# Edits to a minibinder against a bacterial macro domain-containing protein

Target, a bacterial macro domain-containing protein: MSATIADITTLDVDAIVNAANESLAPGGGVCGAIHRAAGPELARACRECAPCPAGEARITPGYRLPAQYVIHAVGPVWRGGASGEPELLSSAYRTSMRLAAEHGLRSVAFPAISAGIFGYPLSDATRIAVDSVKAALERGTSISSVVFACFSDEVLAAYRAAGVTG

Starting binder: MSASFSLLEDELDIDLSEFTLEELREVIDYIAEEYGDPSVEIDEKSEFPVYFEAGGHEFVASREENTYYLWRID

Computed backbone of the complex, before any changes:
């Protein structure tokens, strides 16, 4: 596992993960950046596999992205932590790793799911991300490389604090 | 209508412009008028995303909290 400042849409990995909404519709933030870079066919593909409840994920081609696939993972909207949000966020990471493994993928890049406009506290979200991805890697998988793509130093520092050294 | 109208008047591409609801309605009405198509009615109670066609192009209107987006998806 590694963490770096990077624009996730530029990464030459087998799949990038989109911090998606339940309707899989184009939006703002990293979701908008991914749709803009992939081109309009991505939104049409998302329409065909929507809806995607929180804790679930869907996989599509990457279209114009360097990545071969996009995994659209839906994390919870933060409502204070007593509505099952930790389990839903962990499930979004587990499901993404499972879809990548089922497709024989070797490299995956993640954004900080739910930590943007969905409001999940950053330190808690990154800890869940690291723990969930680590557990999935330990089960034996085709995936040999996971990158946490950070848009800011604050996000990178949170992954470092959660134990990501690479 | 602001810079968002100007961009749509020139070319209809993928657009990440953020709208208020009223701005979104004005842009949708403008697009419909330009192509001579019936406009799509949108309000606070609409179920987003809203997919529609105008001038042989496909669009999606989406909402995140109180911010609205319009994308051409063809």
């Amino acid at each position: 596992m590694s963490a770096t400042i990077a624009d996730i849409t530029t990464l030459d990995v087998d799949a990038i993960v989109n911090a998606a909404n339940e309707s899989l519709a184009p939006g703002g933030g990293v979701c908008g950046a991914i749709h803009r870079a992939a081109g309009p066919e991505l939104a049409r593909a998302c329409r065909e596999c929507a809806p995607c409840p929180a804790g679930e994920a869907r996989i599509t081609p990457g279209y114009r992205l360097p990545a071969q696939y996009v995994i659209h993972a839906v994390g919870p909207v933060w409502r204070g932590g007593a509505s099952g949000e930790p389990e839903l966020l962990s499930s979004a990471y587990r499901t993404s790793m499972r879809l990548a493994a089922e497709h024989g993928l070797r490299s995956v890049a993640f954004p900080a799911i739910s930590a943007g406009i969905f409001g999940y506290p950053l330190s808690d979200a990154t800890r869940i991300a690291v723990d969930s991805v680590k557990a999935a890697l330990e089960r034996g998988t085709s995936i040999s490389s996971v990158v946490f793509a950070c848009f800011s130093d604050e996000v990178l520092a949170a992954y470092r604090a959660a134990g990501v050294t690479g | 209508m602001s810079a968002s109208f100007s961009l749509l008047e020139d070319e209809l591409d993928i657009d990440l412009s953020e709208f208020t609801l009223e701005e979104l309605r004005e842009v949708i009405d403008y697009i419909a008028e330009e192509y001579g198509d019936p406009s799509v009615e949108i309000d606070e109670k609409s179920e987003f995303p809203v997919y529609f066609e105008a001038g042989g192009h496909e669009f999606v209107a989406s909402r995140e909290e109180n911010t609205y987006y319009l994308w051409r998806i063809d």

All structures and binding outcomes were computed predictions, and none was measured.

## Arg58 and Trp69

Predicted binding worsened with arginine in place of the binder's Glu58 and tryptophan in place of its Tyr69. In the starting design, which remained the baseline, Glu58 formed a salt bridge with target Arg44, and Tyr69 lay against target Gly27 and Gly28. The mutant could not be placed reliably, so charge repulsion and crowding were only possible explanations.

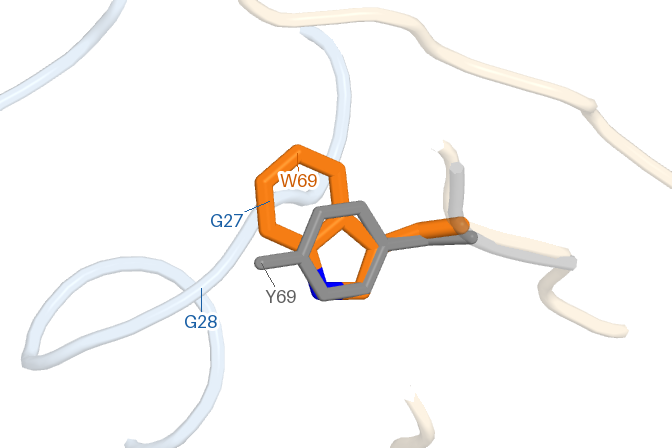
Tryptophan in place of Tyr69 near target Gly27 and Gly28, with the old side chain gray, the new one orange and target residues blue. Dashes in these pictures mark polar contacts in a single prediction; some don't hold up in repeat predictions, and the text doesn't count them.

## His16 and Thr49

Introducing histidine in place of Leu16 and threonine in place of Pro49 was expected to leave binding about the same. Leu16 had rested on target Gly32 and Arg36, whereas histidine only grazed the surface. Thr49 gained a hydrogen bond to target Ser23 but lacked proline's contact with target Ala25. Neither edit was kept.

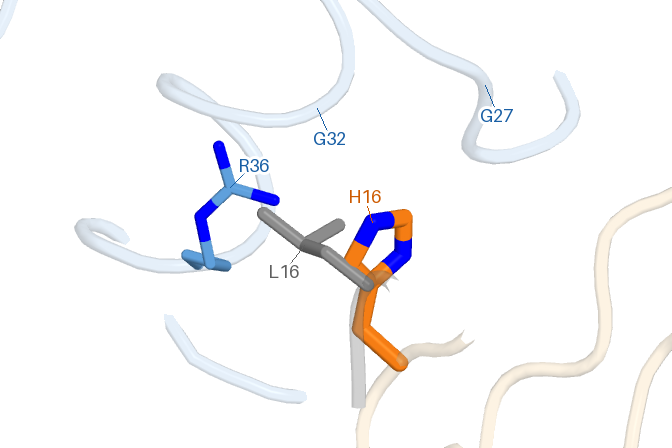
Histidine in place of Leu16, with target Gly27, Gly32 and Arg36.

## Tyr16 and Tyr64

Carrying tyrosine in place of both Leu16 and Glu64, the binder was predicted to attach about as firmly as the baseline. Tyr16 still met target Arg36. Tyr64 hydrogen-bonded to the target backbone at Ile117 instead of Gly28 and reached target Phe118, possibly an even exchange. The baseline stood.

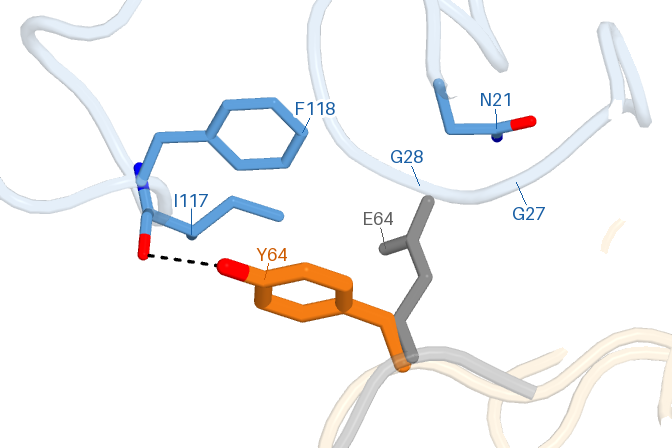
Tyrosine in place of Glu64, with target Gly28, Ile117 and Phe118.

## Ala51 and Asp73

With alanine in place of Tyr51 and aspartate in place of Ile73, the complex was predicted to form far less readily. Tyr51 had leaned on target Arg47, and Ile73 on target Ala43 and Arg44. Both edits removed nonpolar surface, which may explain why no dependable bound arrangement emerged. Both were dropped.

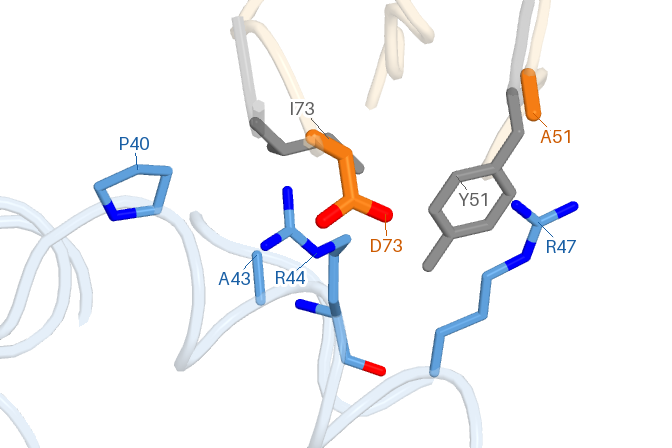
Aspartate in place of Ile73 and alanine in place of Tyr51, overlaid on the baseline pose beside target Ala43, Arg44 and Arg47.

## Leu65

For the mutant with leucine in place of Glu65, expected binding was stronger than the baseline's. The loop glutamate had only brushed target Ile117, while leucine settled against target Val77, plausibly a better nonpolar match. Binder Glu64 also gained a hydrogen bond to target Asn21. This mutant became the baseline.

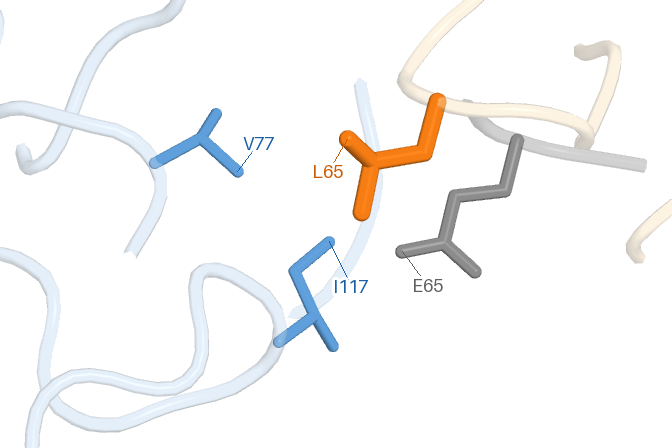
Leucine in place of Glu65, with target Val77 and Ile117.

## Lys9 and Ile40

Computed binding improved with lysine in place of Glu9 and isoleucine in place of Val40. Neither loop position made lasting contact with the target before or after, so contacts did not explain the gain. Both edits were carried forward.

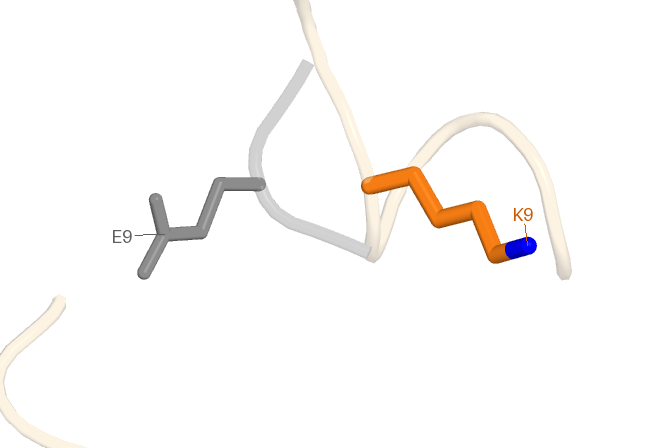
Lysine in place of Glu9, with no target residue near enough to draw.

## Pro73

Putting proline in place of Ile73 was expected to make binding far weaker. In this baseline, isoleucine sat against target Ala43 and Arg44, and its backbone hydrogen-bonded to the latter. Proline constrains the backbone and may have disturbed this arrangement, although the model was too uncertain to show it. The edit was discarded.

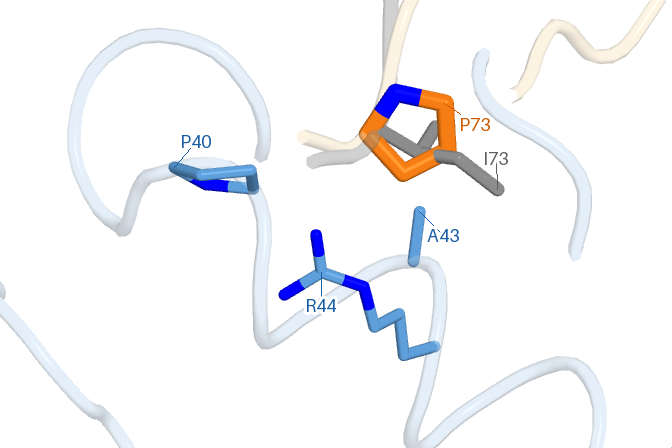
Proline in place of Ile73, with target Pro40, Ala43 and Arg44.

## Lys14

With lysine in place of Ile14, the binder was predicted to attach with about equal firmness. Neither side chain steadily engaged the target from this loop, which was consistent with the outcome. Ile14 was retained.

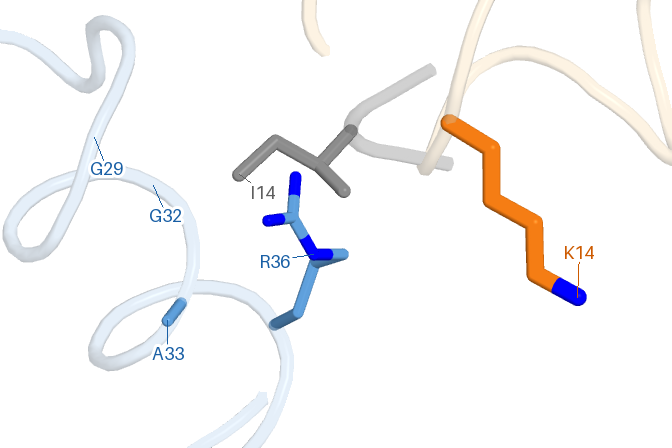
Lysine in place of Ile14, with target Gly32, Ala33 and Arg36.

## Gln58

Upon introduction of glutamine in place of Glu58, the modelled complex formed about as readily. In this baseline, Glu58 on the third strand only skimmed target Arg44, as did glutamine, suggesting that the original salt bridge was dispensable. The edit was not adopted.

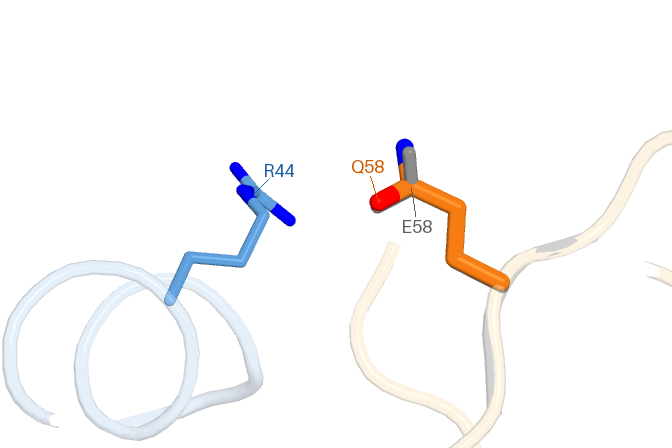
Glutamine in place of Glu58, with target Arg44.

## Met65 and Arg69

For methionine in place of Leu65 together with arginine in place of Tyr69, expected binding was far weaker than the baseline's. Met65 met target Ile117 instead of Val77. Arg69 still covered target Gly27 and Gly28 but lacked tyrosine's hydrogen bond to the Gly28 backbone, and binder Glu64 lost its hold on target Asn21. Any of these losses could have contributed, and neither edit was kept.

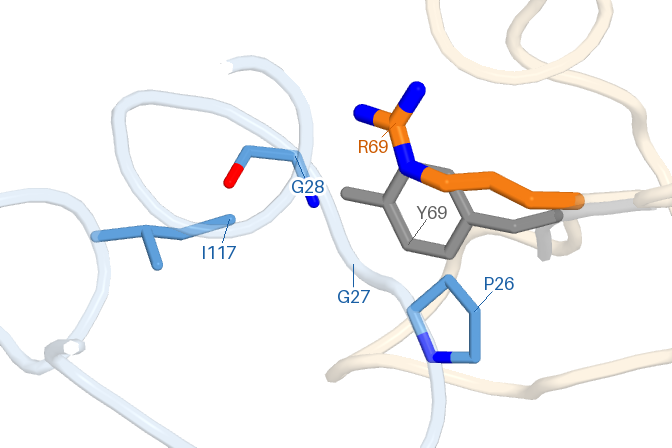
Arginine in place of Tyr69, with target Gly27 and Gly28.

## Ala51

Predicted binding worsened sharply with alanine alone in place of Tyr51. The edit removed the second-strand ring that had lain against target Arg47, and no trustworthy complex was obtained. Aromatic rings pair well with arginine, so this contact probably served as an anchor. Tyr51 stayed.

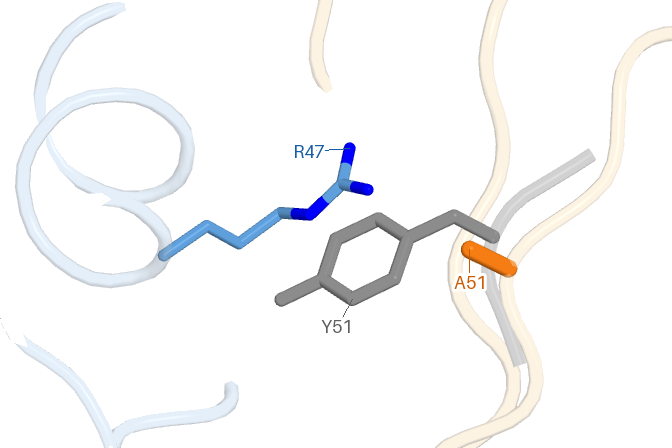
Alanine in place of Tyr51, with target Arg47.

## Tyr13 and Arg65

Adding tyrosine in place of Asp13 and arginine in place of Leu65 was expected to weaken binding. Tyr13 made only glancing contact with target Arg36, where aspartate had made no steady one. Arg65 left target Val77 and scarcely reached target Ile117, suggesting that a charged side chain suited this nonpolar patch poorly, though the edit was not tested alone. The baseline was unchanged.

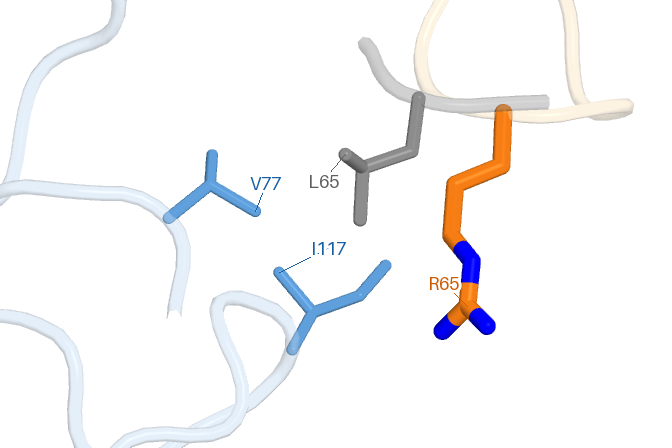
Arginine in place of Leu65, with target Val77 and Ile117.

## Phe73

Carrying phenylalanine in place of Ile73, the binder was predicted to attach less firmly. Phe73 kept the contact with target Ala43 and the backbone hydrogen bond to target Arg44, but no longer nestled against that arginine. Binder Trp71 also lost target Gly32. The ring perhaps fitted less well than a compact branched chain, and it was dropped.

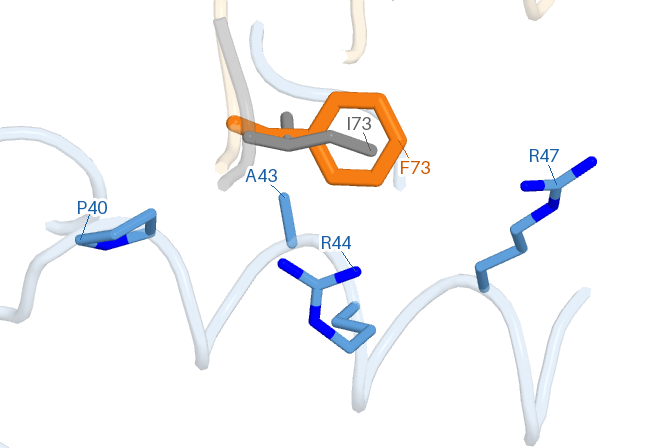
Phenylalanine in place of Ile73, with target Ala43 and Arg44.

## Met69

With methionine in place of Tyr69, the modelled complex formed less readily. From the fourth strand, methionine reached target Gly27 but lost both the packing and the hydrogen bond at target Gly28. New contacts elsewhere, including a salt bridge from binder Asp15 to target Arg36, apparently did not compensate. Tyr69 was retained.

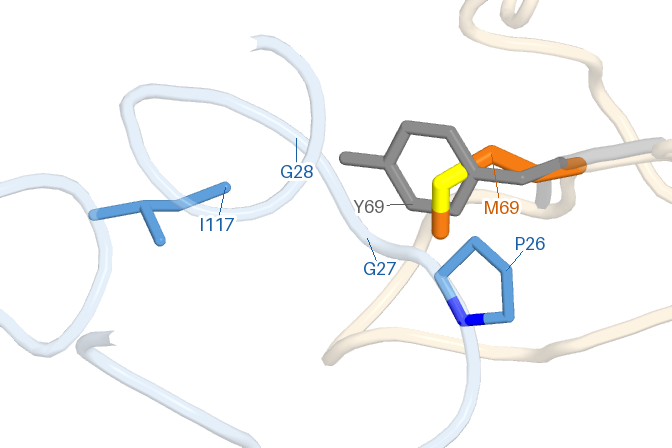
Methionine in place of Tyr69, with target Gly27 and Gly28.

## Gly17 and Asp45

For the mutant with glycine in place of Ser17 and aspartate in place of Lys45, expected binding was far stronger than the baseline's. Neither position, in the first strand and a loop respectively, had a steady target contact before or after. However, binder Ile14 now rested on target Gly39 and Pro40, and binder Asp15 formed a salt bridge with target Arg36. The pair may have acted indirectly by repositioning the loop bearing those two binder residues. Both edits entered the baseline.

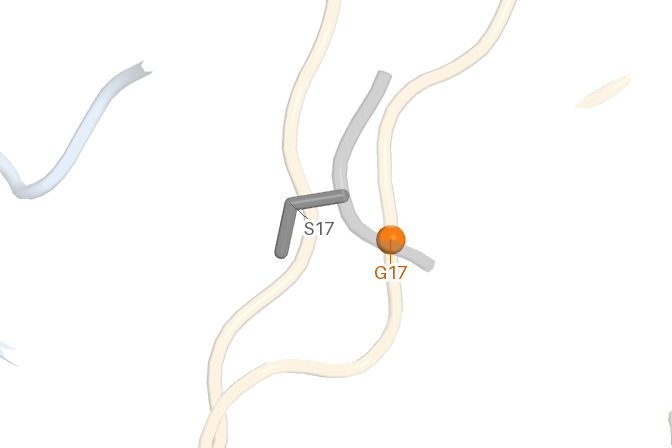
Glycine in place of Ser17, with no target residue near enough to draw.

## Asp64 and His71

Computed binding worsened greatly with aspartate in place of Glu64 and histidine in place of Trp71. The shorter Asp64 still bonded to target Asn21 but lost target Gly27, Gly28 and Ile117. Trp71 had spanned target Pro26, Gly32, His35 and Arg36, of which histidine kept only Pro26, while adding a hydrogen bond to the target's Gly27 backbone. Reduced reach at either position could have been responsible, and both edits were discarded.

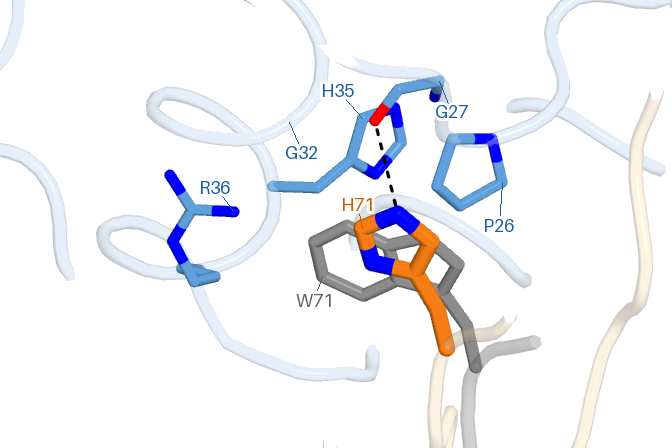
Histidine in place of Trp71, with target Pro26, Gly27, Gly32, His35 and Arg36.

## Glu51 and Trp73

Introducing glutamate in place of Tyr51 and tryptophan in place of Ile73 was expected to make binding far weaker. Glu51 replaced ring packing with a salt bridge to target Arg47. Trp73 lay against target Ala43 and Arg47, holding target Arg44 only through a backbone hydrogen bond, and binder Trp71 lost target Arg36. The earlier single edits at these positions suggested that both changes could have been costly. Neither was kept.

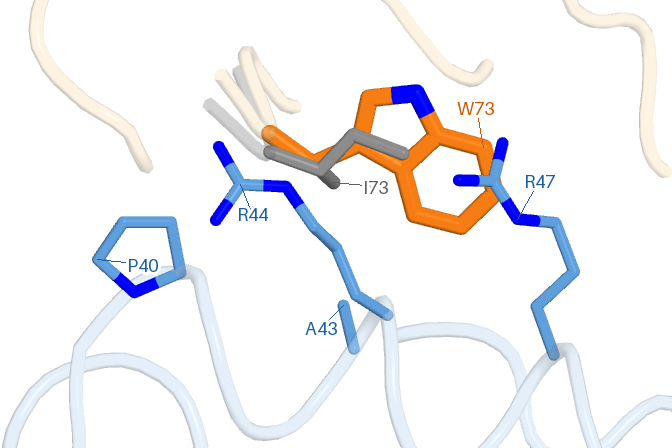
Tryptophan in place of Ile73, with target Ala43, Arg44 and Arg47.

## The design with Lys9, Gly17, Ile40, Asp45 and Leu65

The best design combined these five edits. Its interface was modelled with confidence, and its predicted binding was far stronger than the starting binder's.

Final binder: MSASFSLLKDELDIDLGEFTLEELREVIDYIAEEYGDPSIEIDEDSEFPVYFEAGGHEFVASRELNTYYLWRID

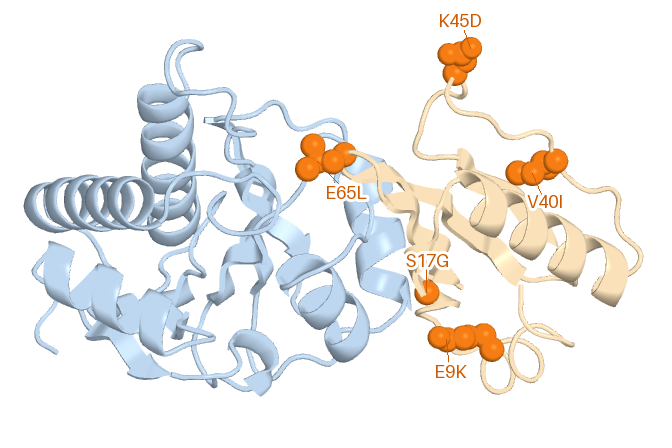
The whole final complex, with the target pale blue, the binder pale orange and side chains that differ from the start as orange spheres.

## What the predictions favored

The predictions favored aromatic side chains at three binder positions: Tyr51 against target Arg47, Tyr69 over target Gly27 and Gly28, and Trp71 between target Pro26 and the adjacent helix, although Trp71 was changed only in a pair. Branched nonpolar residues suited two loop sites, with Leu65 on target Val77 and Ile73 on target Ala43 and Arg44. Binder position 64 appeared to need a long side chain able to hydrogen-bond, such as glutamate.

Further contacts came from binder Pro49 on target Ser23 and Ala25, and from the untested binder Val60 and Ser62 at target Pro26. The binder's nonpolar Ile14 and acidic Asp15 engaged the target around Arg36. Two of the gains arose from paired edits without steady target contacts, so positions outside the interface mattered too.

The predictions disfavored removing the ring at binder position 51, methionine at 69, and proline or a bulky aromatic at 73. A new salt bridge did not rescue the mutants that gave up a tyrosine's packing.